Side-chain replacements in a minibinder against FKBP5

The target was the FKBP-type PPIase domain of peptidyl-prolyl cis-trans isomerase FKBP5 from Saimiri boliviensis boliviensis.

Target sequence: GARVQIHLEGRCGGRVFDCRDVAFTVGEGEDHDIPIGIDKALEKMQREEQCILHLGPRYGFGEAGKPKFGIEPNAELIYEVTLKSFE

Starting binder sequence: MLIKIGENPNHKIYIDKEGFFMIQKRPKEKIKSDIIPILVNYEGKKEYYEVSKKDLEKVVKEIKRKYQ

The two are predicted to dock like this:
């Protein structure tokens, strides 16, 4: 995968649990607390595009949830993602 | 498997029945309103939506209901 710079904002039940700029290699989002749904979305995006994602648990944090973010098992997530650049 | 179910010059829509819905916006056009036109064309069915950002969750639920 390509190395990207993105801005993301994640919401669960209306609560923003994550909002940051991050650089990583597409496909390696797990190492940066980024659910696989964002990796999949980035495969469809071009530079400077934005998207709104509605992710069920299979594309989110699954049955494990994400205690670091206060995300319970099987939570649905809403993300806004901006693909800022590729390296 | 992600299936593209809609597209216009400024937006693409992808869905997976297992819980993925994506609206992709292109940055080239200045968006003068918070309204996003969506044309869904999937398995011969055509549906047209005009969606504000605040109403997006309602429209996502409806699209997921029809295509899950």

All structures and effects on binding were predicted by computation, not measured.

Trial 1. The binder received F20Y, I23E and Q24N in its third strand and P27G in the following loop. The starting design had no reliable placement on the target, so the old residues had no assignable contacts. Predicted binding stayed just as poor, and the start remained the running best.

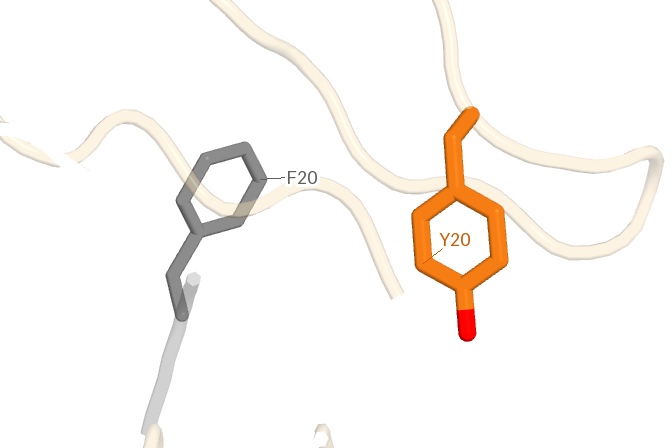
Binder replacement F20Y, with the old binder laid onto the new pose; old side chains are gray, new ones orange and target residues blue, though none is near enough to draw here. The close-ups each come from a single predicted structure, whose polar contacts are dashed; a bond that most other predictions lack is treated as absent in the text.

Trial 2. F20V alone exchanged a binder aromatic ring, with no known partners, for a small branched side chain. The modelled interaction was no stronger. Valine generally suits strands, but the binder still found no definite site.

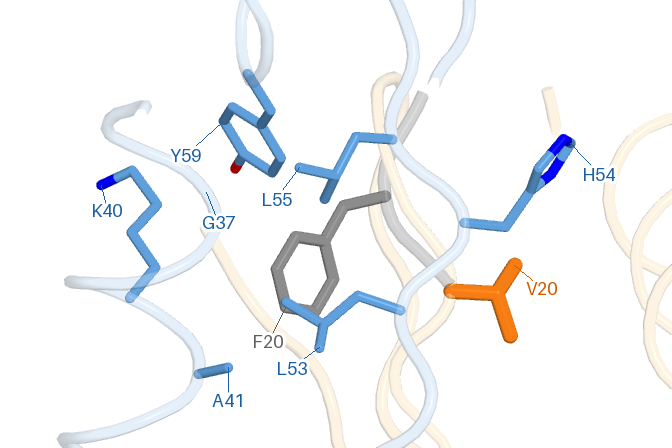
Binder replacement F20V among target G37, K40, A41, L53, H54, L55 and Y59.

Trial 3. E18D shortened an acidic side chain in the loop before the binder's third strand. Predicted binding was unchanged, and the placement remained uncertain.

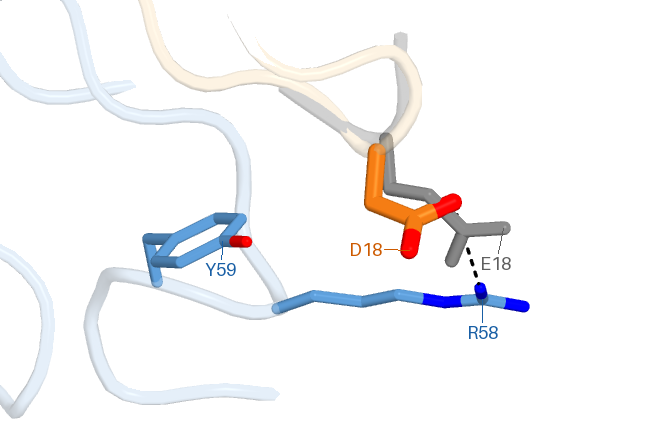
Binder replacement E18D beside target R58 and Y59.

Trial 4. F20W, M22I, Q24N and K25R reshaped the binder's third strand while broadly keeping each residue's chemical character. This variant was predicted to bind as poorly as the start, and it yielded no trustworthy contacts.

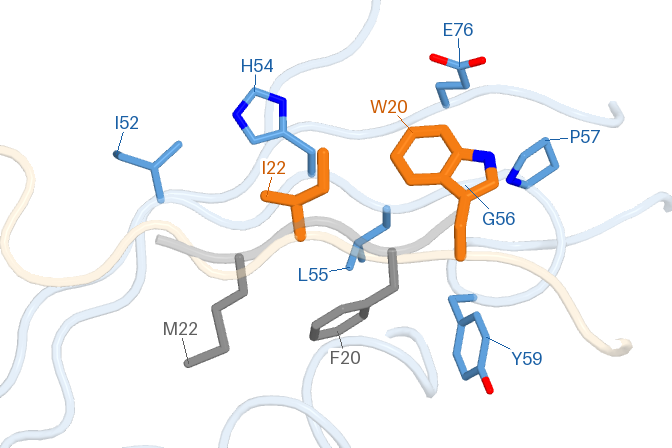
Binder replacements F20W and M22I with target I52, H54, L55, G56, P57, Y59 and E76.

Trial 5. In the same binder strand, G19F added a ring, F20H made a ring more polar, and M22L and I23M exchanged hydrophobic side chains. Together they left predicted binding where it was, with the complex still ill defined.

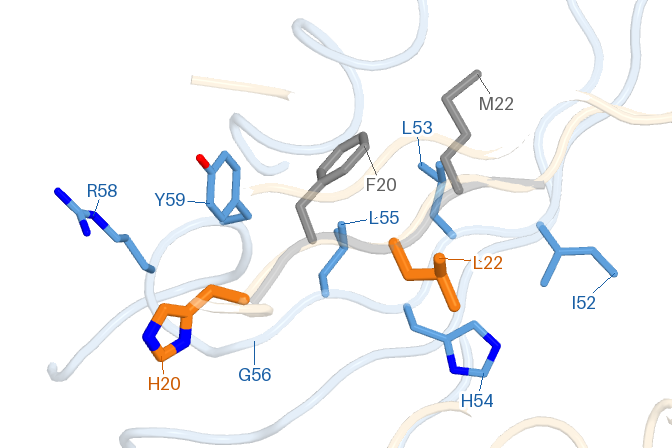
Binder replacements F20H and M22L with target I52, L53, H54, L55, G56, R58 and Y59.

Trial 6. F21M put a flexible side chain in place of another ring on the binder's third strand. The modelled interaction remained equally weak, and no dependable pose emerged.

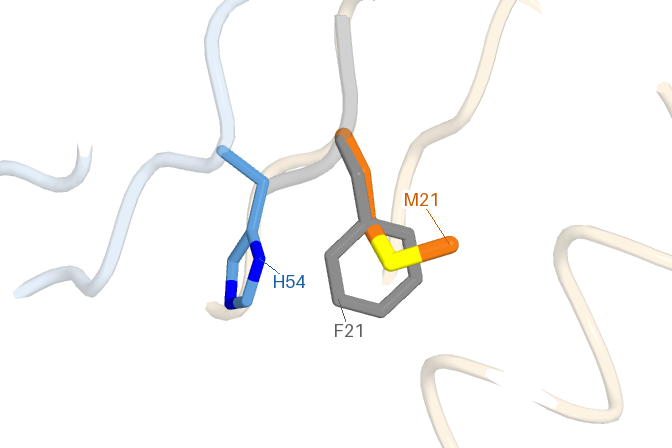
Binder replacement F21M beside target H54.

Trial 7. The binder took G19M and F20L in the third strand, a charge reversal in the next loop, R26E, and E57I in the helix. The set was predicted neither to boost nor to diminish binding, and the placement stayed unresolved.

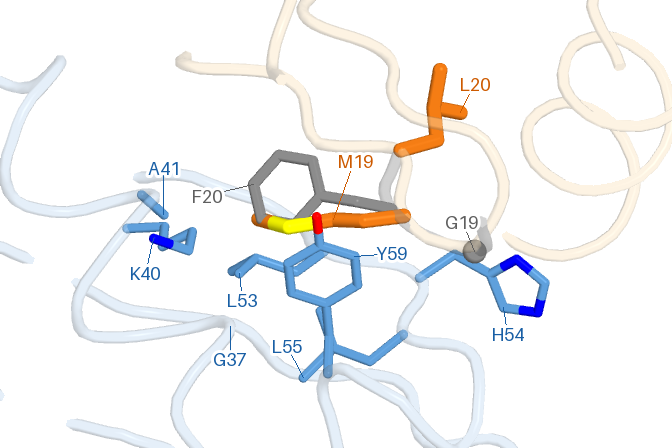
Binder replacements F20L and G19M with target G37, K40, A41, L53, H54, L55 and Y59.

Trial 8. H11E, K28E, Y48E and S52K redistributed charge over the binder's strands and loops, making it more negative overall. Predicted binding was no better. Like all the preceding replacements, these were dropped.

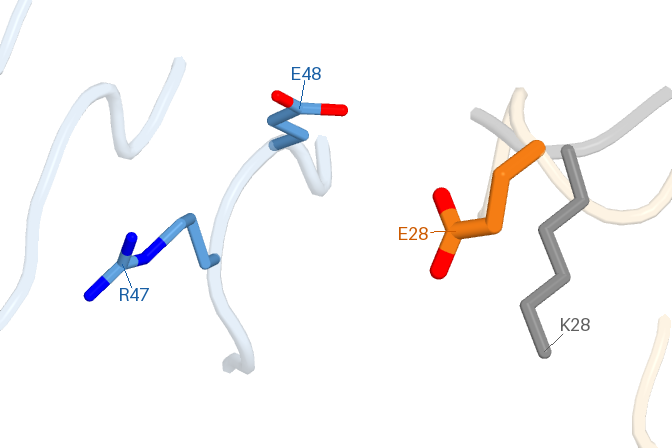
Binder replacement K28E near target R47 and E48.

Trial 9. V60I added one carbon to a side chain in the binder's helix, where the valine had no assignable partner. The design was predicted to bind far better and became the running best. It now had a definite pose, with its third strand paired alongside the target strand carrying Q50, I52 and H54, and binder I60 resting against target H54. The longer side chain may have filled a gap beside that histidine, although this contact hardly explains so large a change.

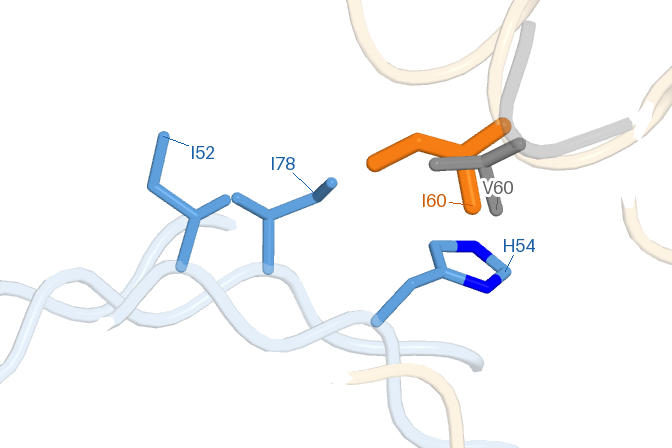
Binder replacement V60I with target I52, H54 and I78.

Trial 10. The binder received H11Y, K25A, E29K and D34N. Its K25 had shared a backbone hydrogen bond with target Q50, its E29 had only grazed that residue, and the other two had no lasting target contact. The modelled interaction got stronger, and all four replacements joined the running best. Binder A25 kept the backbone bond, which needs no particular side chain, while Y11, K29 and N34 made no persistent contact. The contacts did not explain the gain, and no single replacement could be credited.

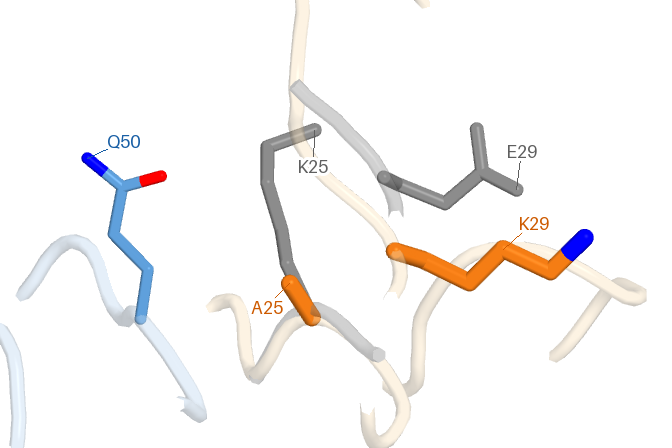
Binder replacements K25A and E29K near target Q50.

Trial 11. P9E and K28E placed glutamates at two binder loop positions that had no regular contact with the target. The pair was predicted to boost binding and was carried forward. Neither glutamate engaged the target steadily, so any effect was probably indirect, perhaps through loop shape or overall charge. K28E had brought no evident benefit in trial 8, but there it had different companions and the binder lacked I60.

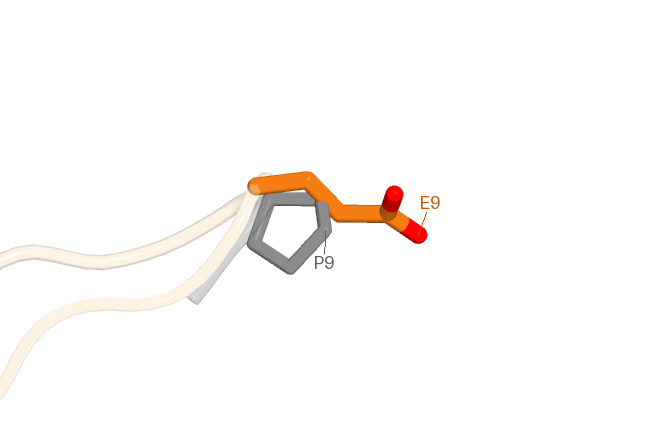
Binder replacement P9E, with no target residue near enough to draw.

Trial 12. The binder replacements were K4E, F20Y, I23E and K53D. Binder K4 had no steady partner, whereas F20 had nestled among target G37, K40, A41, L53, L55 and Y59. Binder I23 had paired its backbone with target I52, and binder K53 had formed salt bridges with target E9 and E80 while lying against the like-charged R11. The variant was predicted to bind far worse and was discarded. It lost its defined pose. An acid facing two target glutamates was one plausible cause, and added polarity in the pairing strand was another.

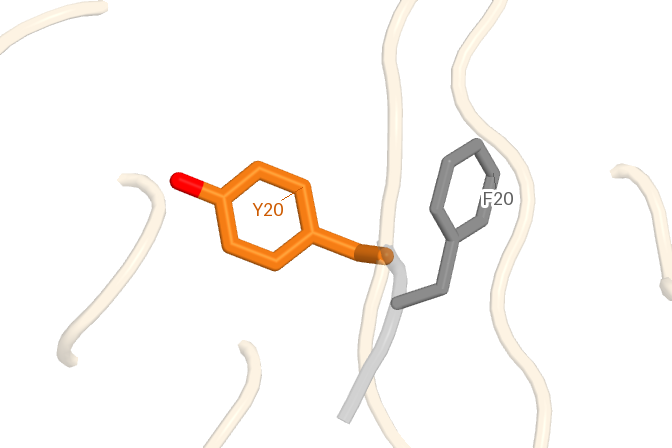
Binder replacement F20Y, with the old binder laid onto the new pose and no target residue near enough to draw.

Trial 13. F20L, M22I, Q24N and I31P were made together. Binder F20 had filled its largely hydrophobic pocket, and neighbouring M22 had touched target A41, M45, C51 and L53. Binder Q24 had hydrogen-bonded to target E49 and the K44 backbone, while binder I31 had touched target I52 and bonded through its backbone to Q50. The modelled interaction got much weaker, and the running best stood. The strand pairing slipped by one residue, so that binder positions 20, 22 and 24 bonded to target H54, I52 and Q50 in place of 21, 23 and 25. Binder P31 lost hold of the target. Because side chains alternate between the faces of a strand, the slip probably turned the hydrophobic anchors away from their pockets.

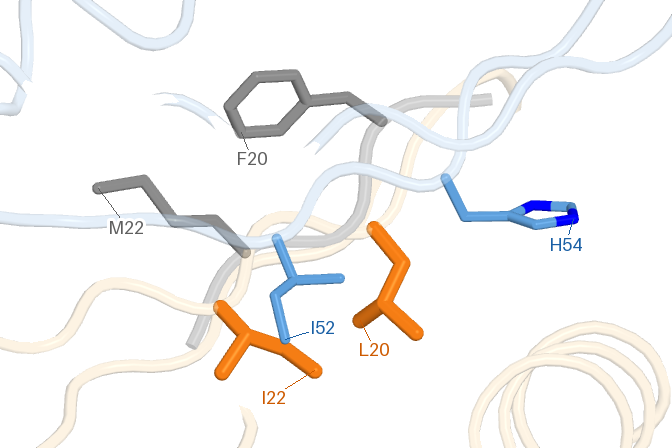
Binder replacements F20L and M22I with target I52 and H54, the old binder laid onto the new pose.

Trial 14. F21M was tried alone again, now where binder F21 lay against target H54 and shared a backbone hydrogen bond with it. The replacement was predicted to diminish binding greatly and was not kept. Binder M21 retained the bond but lost the packing, and binder P27 left target E48 and E49. New contacts, including a salt bridge from binder D16 to target K40, did not compensate. A flat ring probably supported the histidine better than a flexible chain could. In trial 6 there had presumably been no settled interface to lose.

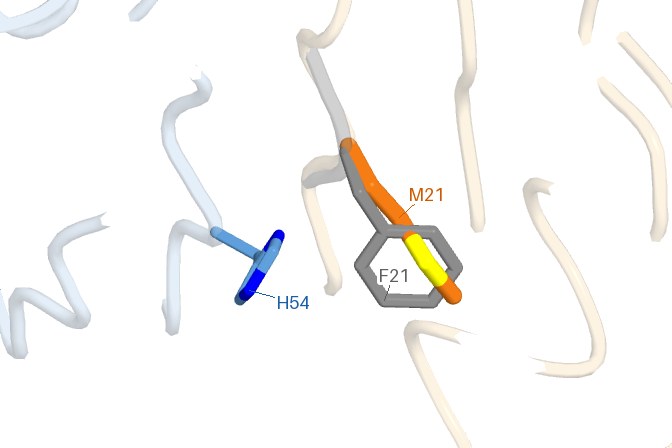
Binder replacement F21M beside target H54.

Trial 15. The binder took Q24K, A25R, I31Q and K64Q. The first three positions had engaged target K44, E49, Q50 and I52, while binder K64 had lain against target H54, hydrogen-bonding to both its side chain and its backbone. Predicted binding was far worse, so the set was dropped. Binder K24 gained a salt bridge with target E49, and binder R25 an extra hydrogen bond to target Q50. However, binder Q31 disengaged, Q64 only brushed target H54, and binder F21 and E57 lost packing and a hydrogen bond, respectively, with that histidine. The losses around target I52 and H54 seemingly outweighed the new polar contacts.

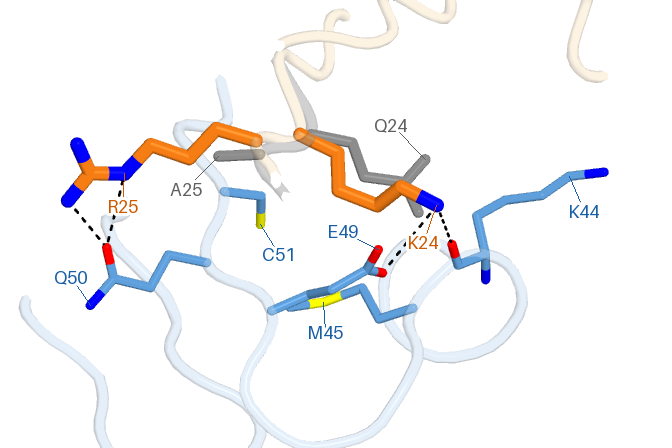
Binder replacements Q24K and A25R with target K44, M45, E49, Q50 and C51.

Trial 16. D16W and I60Y introduced two large aromatic residues. Binder D16 had touched and hydrogen-bonded to target Y59, and binder I60 had rested on target H54. The modelled interaction became far weaker, leaving the running best in place. No reliable pose remained. Tryptophan could not accept a hydrogen bond as aspartate does, and tyrosine may have overfilled a space that suited isoleucine, but the two effects could not be separated.

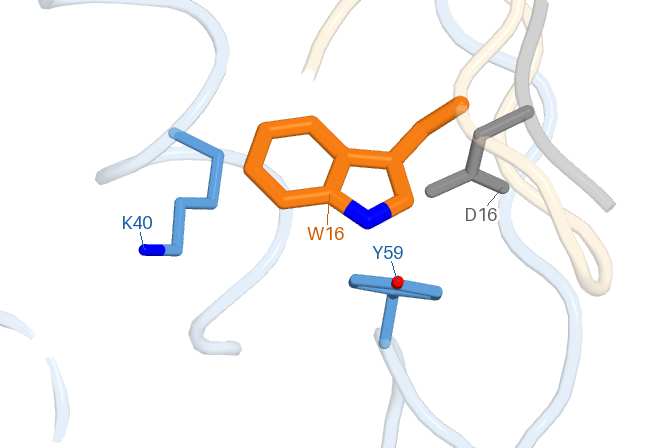
Binder replacement D16W near target K40 and Y59.

Trial 17. The binder received D16L, I23Y, K30S and K61R. Its D16 had bonded to target Y59, its I23 had paired with target I52, and its K30 had skimmed target Q50. Binder K61 had touched target H54 and formed a salt bridge with E76. This design was predicted to bind much worse and was set aside. Its placement became uncertain, so no new contacts could be read. Removal of binder D16, shared with trial 16, was one possible cause, and crowding by the new tyrosine was another.

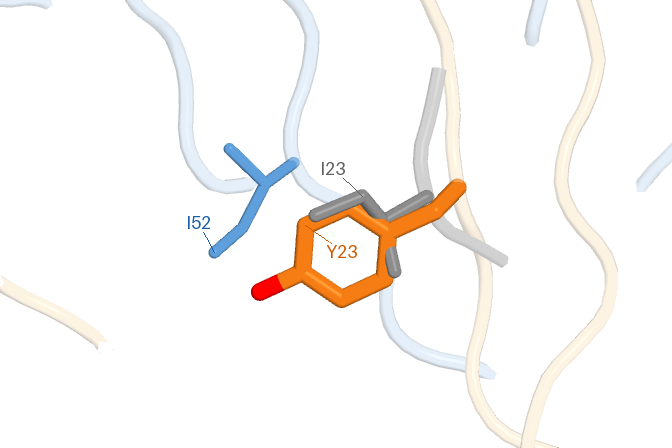
Binder replacement I23Y beside target I52.

Trial 18. E18D, F20L, A25R and E50K were combined. Binder E18 had lain against target R58 and Y59, forming a salt bridge with the arginine. Binder F20 had occupied its pocket, A25 had paired with target Q50, and binder E50 had no stable partner. The combination was predicted to diminish binding sharply and was not retained. Binder D18 kept the salt bridge, R25 added packing against target Q50, and binder K50 stayed free. Binder L20, however, reached only target G37, L55 and Y59, and binder F21 lost its packing with target H54. Leucine probably underfilled the pocket, though its contribution was not isolated.

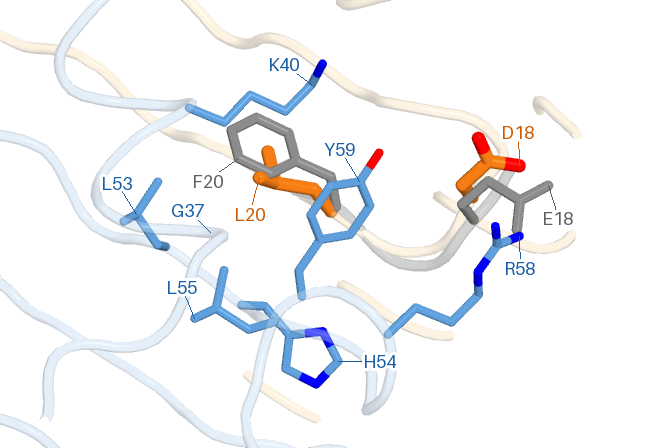
Binder replacements F20L and E18D with target G37, K40, L53, H54, L55, R58 and Y59.

Trial 19. The binder took E18W, F20Y, P27H and K64S. Its E18 had formed the salt bridge with target R58, its F20 had filled the pocket, its P27 had touched target E48 and E49, and its K64 had bonded to target H54. The modelled interaction got weaker, and the running best was kept. Binder W18 still touched target R58 and Y59 but had no charge to pair. Binder Y20 preserved most pocket contacts and hydrogen-bonded to the backbone of target G37 and A41. Binder H27 made only glancing contact and S64 no steady one, while F21 again lost its packing. The pocket appeared to accommodate tyrosine, so the decline may have come from the lost salt bridge and the looser grip on target H54.

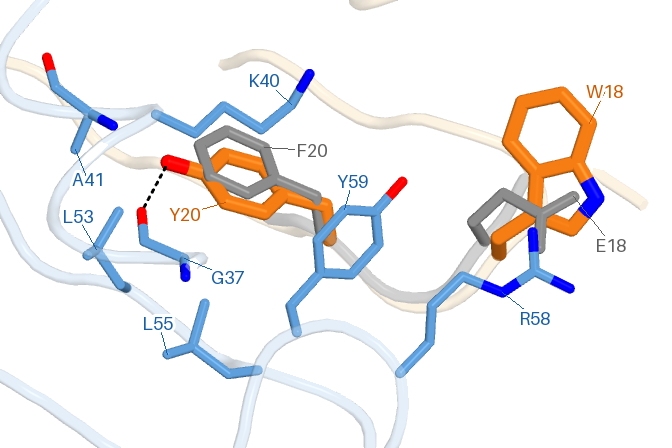
Binder replacements F20Y and E18W with target G37, K40, A41, L53, L55, R58 and Y59.

The best design overall came from trial 11. It carried P9E, H11Y, K25A, K28E, E29K, D34N and V60I, had a confidently modelled interface, and was predicted to bind far better than the start.

Final binder sequence: MLIKIGENENYKIYIDKEGFFMIQARPEKKIKSNIIPILVNYEGKKEYYEVSKKDLEKVIKEIKRKYQ

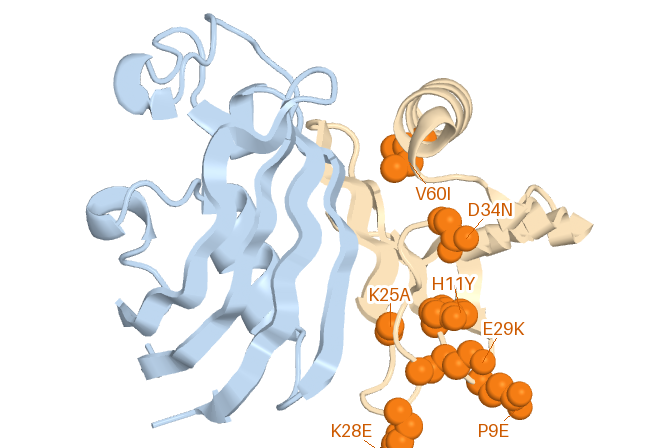
The whole final complex, with the target pale blue, the binder pale orange and the side chains that differ from the start as orange spheres.

The predictions favored a binder strand whose positions 19, 21, 23 and 25 paired, backbone to backbone, with target G56, H54, I52 and Q50. On one face, an aromatic ring at binder position 20 and methionine at 22 filled the hydrophobic surface between the target's strand and helix. On the other, target H54 was enclosed by binder F21, E57, I60, K61 and K64. Single replacements gave the firmest evidence there, favoring phenylalanine over methionine at 21 and isoleucine over valine at 60.

Around this core, the favored design kept acids at binder positions 16 and 18 for target Y59 and R58, glutamine at 24 for target K44 and E49, isoleucine at 31 for target I52, and lysine at 53 for target E9 and E80. On the less direct evidence of combined replacements, the predictions argued against shrinking the ring at binder position 20, shifting the strand pairing, reversing the charge at 53, placing bulky rings at 16 and 60, or trading contacts with target H54 for extra polar bonds at the edge.